# A nanobody against a Chloroflexota thioredoxin-like protein

The target was a thioredoxin-like fold domain-containing protein from Chloroflexota, possibly a single domain of it: MLPLRVYVSATCTVCKYTYELIERLRTIRPDYPVEVIDLDQDSSKRPAFVFGTPTYVVGETVIALGNPELSTLLAWLDHIARVSI

The starting binder was a 126-residue nanobody (VHH): QVQLQESGGGLVQAGGSLRLSCAASERTDRLRYVGWFRQGPGKEREFAAAINWNDGDTYYADSVKGRFTISRDNDKNTVYLQMNSLKPDDTAVYYCAADLSVIDGDSGLTYYKVYWGQGTQVTVSS

Backbone model:
């Protein structure tokens, strides 16, 4: 499975909710790889398709801008898992 | 289909100012972020500035903070980049970019896609 990459920053006031959402996701899908990327620690890792934070990405596909509902995030990850075979 | 048209590039002396404009071809409720990336000679394309179309929050690369200001005119579907205190290192092709929501036909889920302008040259002489 392609990892879920979540881009965050120190100036992102809603990113505390981002971390809560990721922990809930890890409880439901402990097998799905998740990477959190802090742009303030390594701005060289910003892809050209990331403008703001939080941004949720699988491969080169941006699946959420801001914090999505957990059900929406799970639907995307389930869809990606099915088509990545 | 949104198209982006940049204008306002040119040649300017160090310490000078320019204002770039980026006009979207049509108003759309799918627009999320609009911003500017730049590519200097022999360098990779890098983020410069962006604005969130919905709430107006702005984002800047460290290299331009305090010197560049991004703004929008909702009535004209236009984003501006005011560039002050320009340095030779700011020499680059500046690309307008927009981030729009798209419905995935297979899943019915929403993803986001970046659309690029053609670029406008900014040259800062010492």

## The site

The target offered loop residues R46 and A48–T53, a strand from T61 to L65, and helical residues A75, W76 and H79. The nanobody faced the loop with all three CDRs and part of its framework, the strand with CDR1 and CDR3, and the helix with CDR3. Numbering is sequential along each chain, not an antibody scheme.

Every structure and effect on binding here came from computation, not experiment. Each design was built on and compared with the baseline, the best design up to that point.

## Contacts with the loop, helix and strand

Binding was examined for G35A, in CDR1, and the predicted result was a loss relative to the baseline. The glycine had just grazed target F51, whereas alanine kept no steady contact. Perhaps even a methyl group disturbed the fit around that ring.

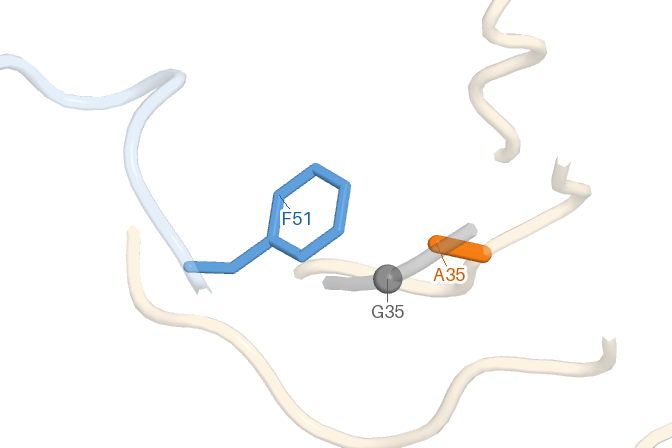
G35A near target F51, with the old side chain gray, the new one orange and target residues blue. Dashes in these pictures mark polar contacts in a single prediction; the description keeps to bonds found in a majority of the models.

The thing to know about S107N, in CDR3, was that it left the modelled interaction about the same. Serine had rested against target H79; asparagine did too, and added a hydrogen bond to it. That bond may only have replaced one to water. S107 stayed.

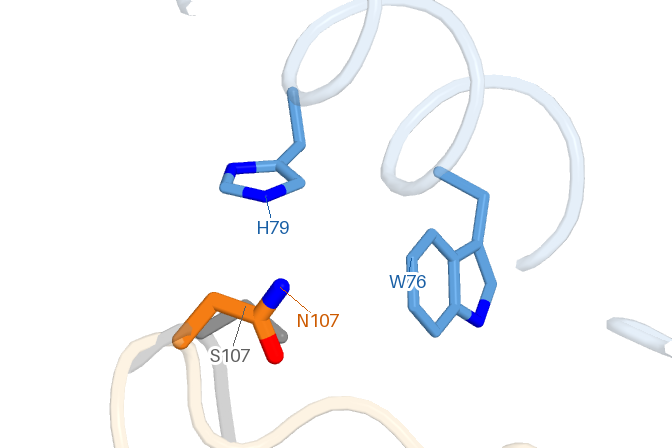
S107N beside target W76 and H79.

With Y112N applied in CDR3, predicted binding was greatly reduced. The tyrosine had lain along target V62, I63, A64 and L65, its backbone hydrogen-bonded to that of V62. The variant could not be placed reliably, possibly because a small polar amide covered this nonpolar strand poorly.

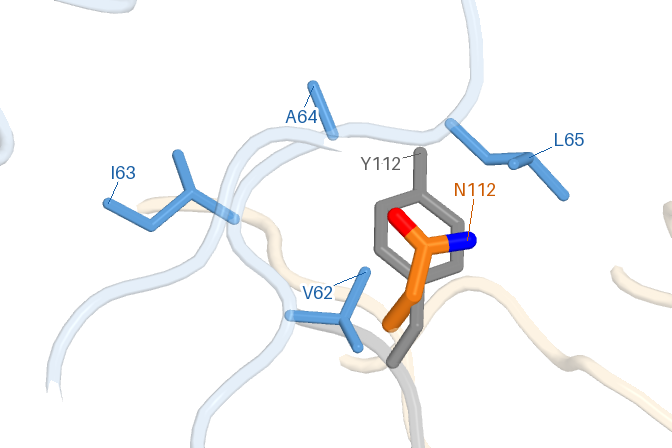
Y112N against target V62, I63, A64 and L65.

When Y112K was applied, expected binding fell steeply, again without a dependable bound structure. Lysine offered length, but it was flexible and charged, probably a poor substitute for a broad ring against target V62–L65.

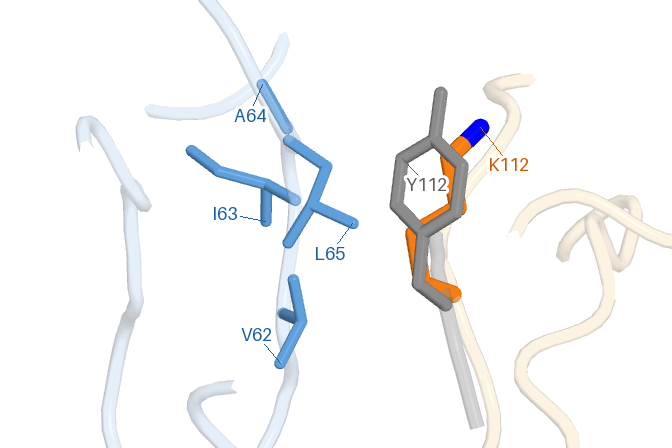
Y112K beside target residues V62 to L65.

For Y33H+Y112M, the computed result was a large loss. Binder Y33, in CDR1, had touched target F51, G52 and L65, so both replaced tyrosines had bordered L65. No clear binding arrangement emerged, and the paired substitutions left open whether methionine alone could serve at 112.

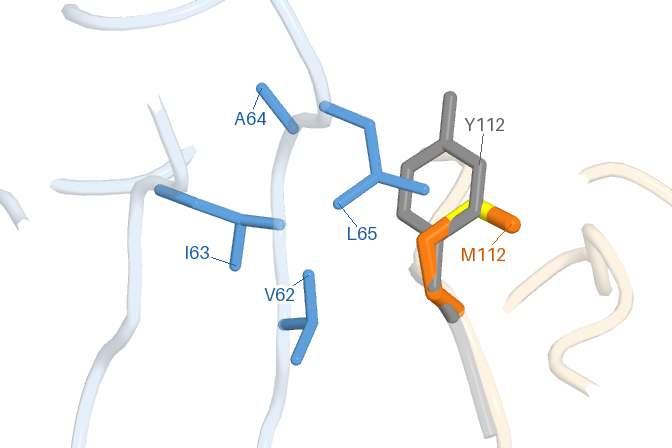
Y112M and the target strand from V62 to L65.

D106L, in CDR3, left the predicted interaction essentially alone. Aspartate had only brushed target H79, and leucine made no lasting contact. A greasy side chain apparently gained nothing without a surface to cover, and D106 was retained.

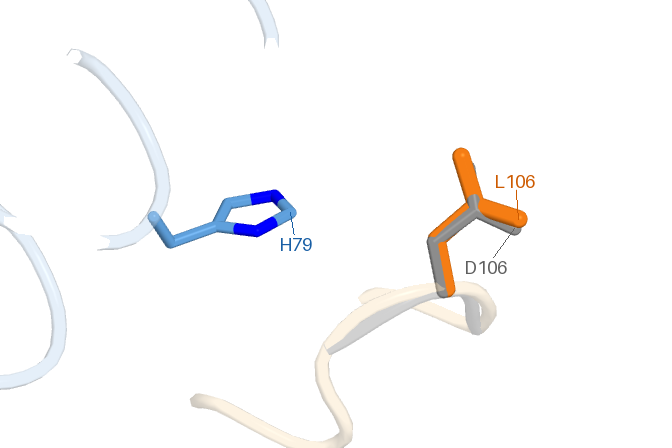
D106L near target H79.

## CDR1 and the surface around target F51 and L65

With D29S+R32E applied, modelled binding was enhanced. Neither aspartate nor serine at binder position 29 touched the target steadily, and glutamate at 32 leaned on target L65 as arginine had. The contacts therefore did not explain the gain, and neither substitution could be credited alone. Both entered the baseline.

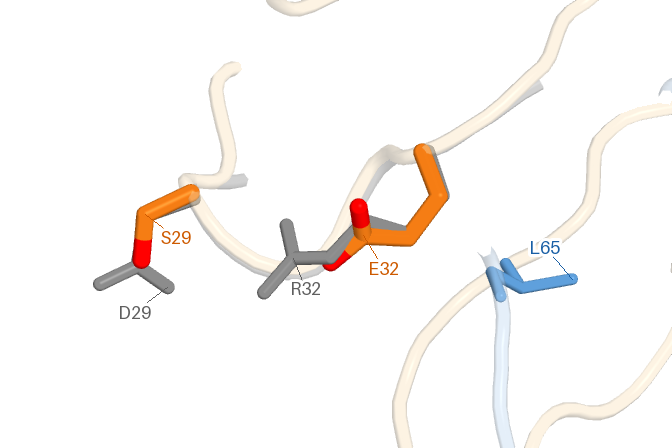
D29S+R32E, with target L65.

When G35R was applied, predicted binding dropped sharply, and the complex became uncertain. A long, charged side chain had replaced a glycine at the very edge of target F51. As with alanine, a shortage of room was a plausible reason.

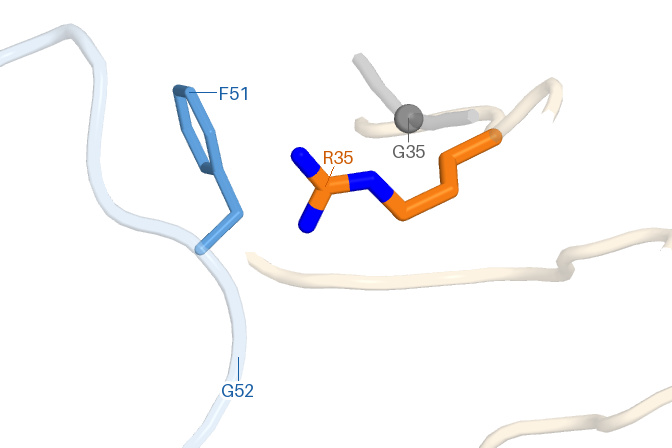
G35R beside target F51 and G52.

Binding was computed for Y33M+L109N, and the result was far below the baseline, with no trustworthy placement. The pair removed the binder's ring against target F51, G52 and L65 and made its CDR3 leucine against target A75 and W76 polar. Either change could have spoiled nonpolar packing.

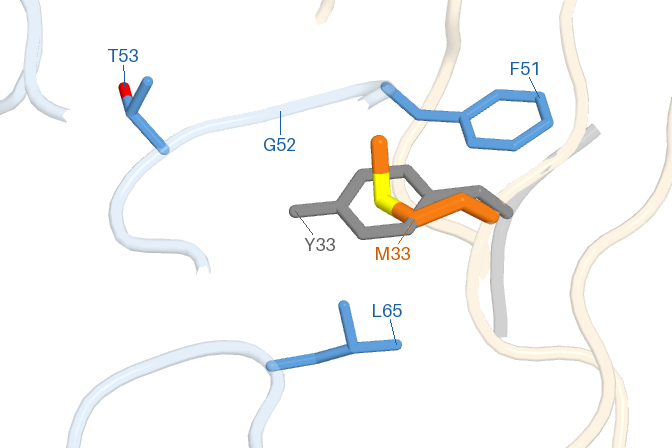
Y33M laid onto the earlier design's pose, with target F51, G52, T53 and L65.

## CDR3 and its neighbours on the helix and loop

The thing to know about T110S was that it greatly weakened the predicted interaction. Both threonine and serine made a backbone hydrogen bond to target W76, so the contacts offered no explanation. Threonine's branched side chain may have helped shape CDR3.

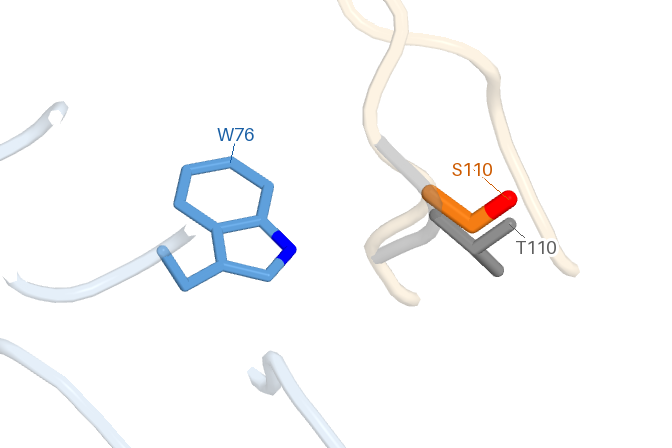
T110S next to target W76.

With Y111K applied, expected binding improved, and this design became the baseline. Lysine lay against target T61 and W76, just as tyrosine had. Its methylene chain could plausibly cover the tryptophan while its charge stayed in water, although the unchanged partners did not reveal why it did better.

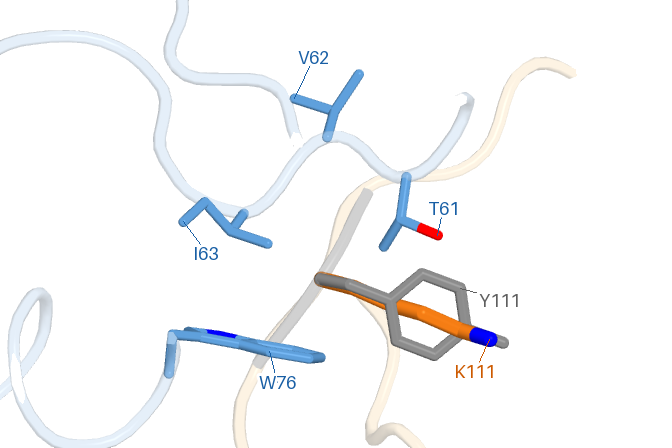
Y111K among target T61, V62, I63 and W76.

When A98P was applied at the base of CDR3, modelled binding went far down, and no convincing complex formed. Alanine had scarcely reached target F51. Proline restricts the backbone and lacks an amide hydrogen, so it may have distorted the binder itself.

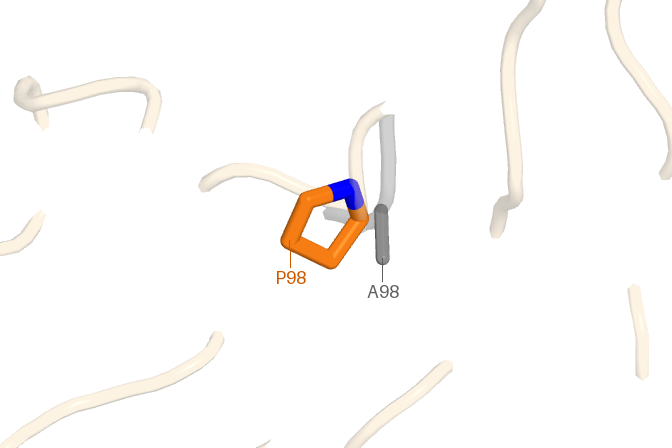
A98P laid onto the earlier design's pose, with no target residue close enough to be drawn.

For E32L+D104I, the predicted result was a large loss. Binder E32 had met target L65, and binder D104, in CDR3, had met target W76. Hydrophobic replacements might seem to suit those partners, yet the variant had no reliable position on the target. The responsible substitution could not be identified.

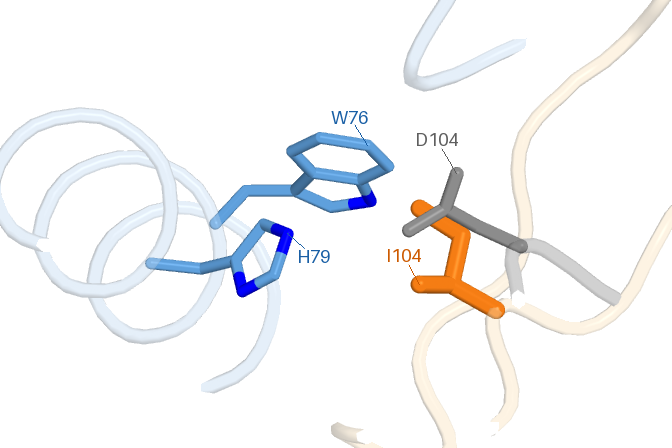
D104I near target W76 and H79.

A98P+D106S severely weakened the computed interaction and left the binding geometry unresolved. The original residues had only skimmed target F51 and H79, respectively. Proline alone had already produced such a loss, so this design said little about serine at 106.

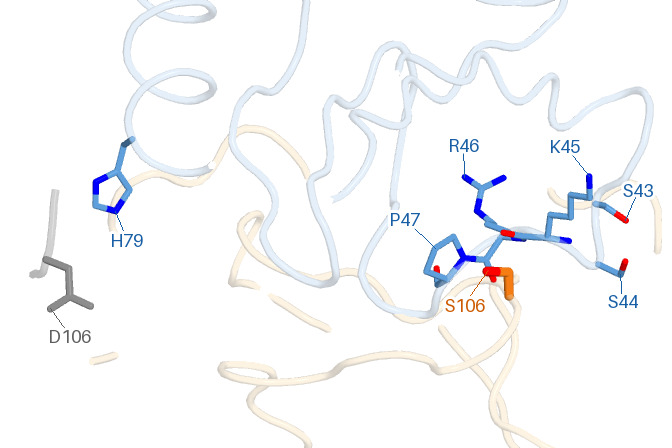
D106S laid onto the earlier design's pose, with target S43, S44, K45, R46, P47 and H79.

With D99L applied in CDR3, predicted binding was enhanced. Aspartate had touched target F51; leucine kept that contact and also reached target L65. It likely helped by bridging two hydrophobic side chains and sparing the cost of burying a charge. L99 was carried forward.

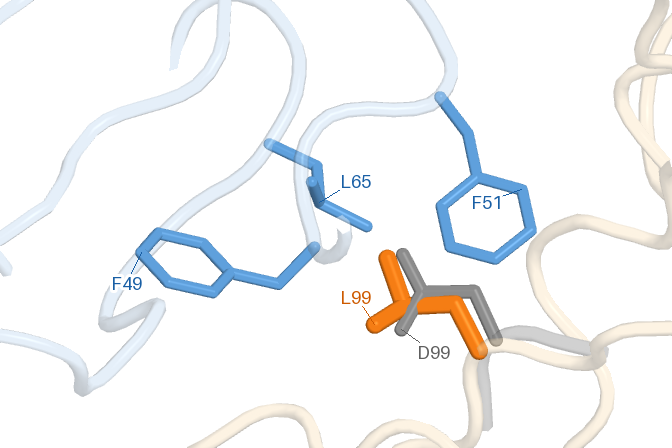
D99L with target F49, F51 and L65.

## Around target L65, R46 and the helix

When E32R restored the original arginine, expected binding stayed about flat, and the baseline kept E32. Both residues rested on target L65, so the sign of the charge seemed unimportant here. This hinted that D29S had mattered in the earlier pair, but the binder had since changed elsewhere.

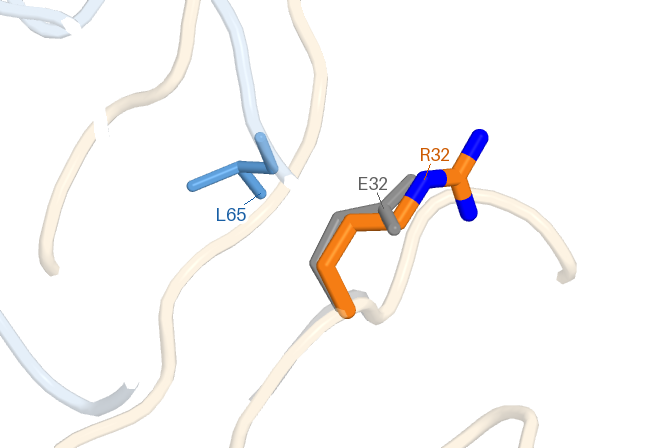
E32R against target L65.

Binding was examined for G35S+Y59R, and the prediction was a large loss. Serine at 35 pressed on target F51, while arginine in CDR2 gave up the tyrosine's contact with target G52 and came close to the likewise positive target R46. Binder Y33 also lost target G52, and binder F47 and A50 lost target F51. Crowding, repulsion or both could have displaced the loop contacts.

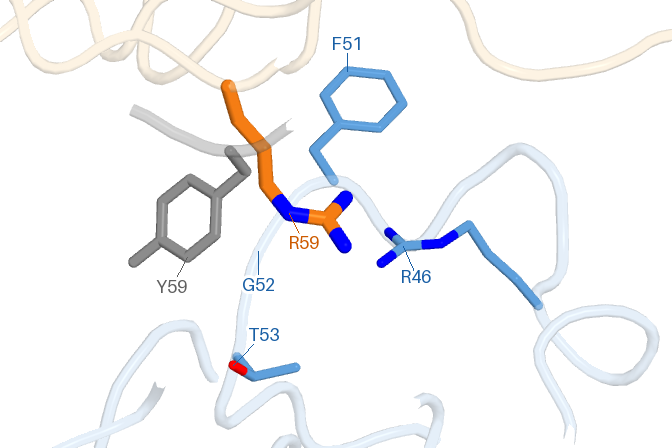
Y59R with target R46, F51, G52 and T53.

L109I+Y112N greatly weakened the modelled interaction, leaving no credible bound arrangement. It reshaped the binder side chain against target A75 and W76 and removed the ring along target V62–L65. Y112N had been very costly alone, so isoleucine at 109 could not be judged.

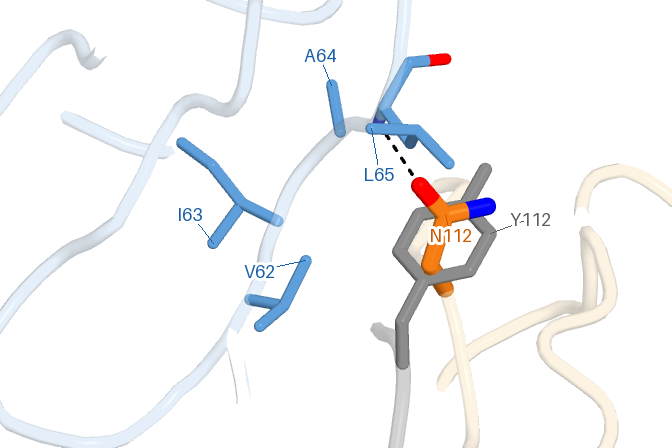
Y112N along target V62, I63, A64 and L65.

With G35R+S107L applied, predicted binding was much reduced, and the binder's placement was again doubtful. Arginine replaced the glycine beside target F51, and leucine the serine on target H79. The earlier result for G35R was enough to account for this, whatever leucine contributed.

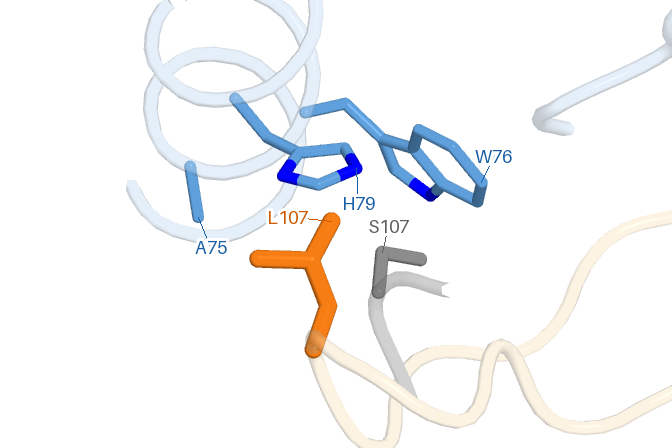
S107L near target A75, W76 and H79.

## What the target wants from a binder

The best design overall carried D29S+R32E+D99L+Y111K, had a confidently modelled interface, and was predicted to bind far better than the start: QVQLQESGGGLVQAGGSLRLSCAASERTSRLEYVGWFRQGPGKEREFAAAINWNDGDTYYADSVKGRFTISRDNDKNTVYLQMNSLKPDDTAVYYCAALLSVIDGDSGLTKYKVYWGQGTQVTVSS

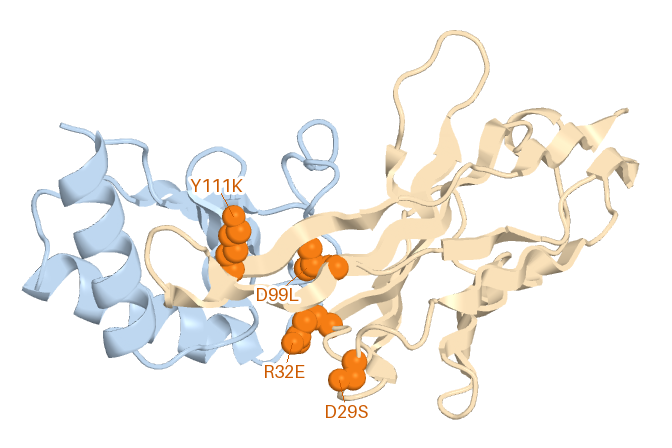
The final complex, with the target pale blue, the binder pale orange and side chains that differ from the start as orange spheres.

At the target loop, the predictions favored a largely nonpolar cradle for F51, formed by binder Y33, F37, F47, A50, A97, L99 and V114. Leucine suited position 99, where it also reached target L65, while position 35 did best as glycine. Along the target strand, they favored the aromatic Y112 with its backbone hydrogen bond to target V62. At the helix, they favored threonine at binder 110 and lysine at 111 beside target W76, with L109 and D104 retained, though never changed singly.

Binder positions 32, 106 and 107 each tolerated an alternative, and the new hydrogen bond from 107 brought no predicted gain. The predictions argued against enlarging G35, putting proline at 98, trimming T110 to serine, or replacing Y112 with asparagine or lysine. More tentatively, since the evidence came from paired substitutions, they favored keeping Y33 and Y59 and avoiding positive charge near target R46.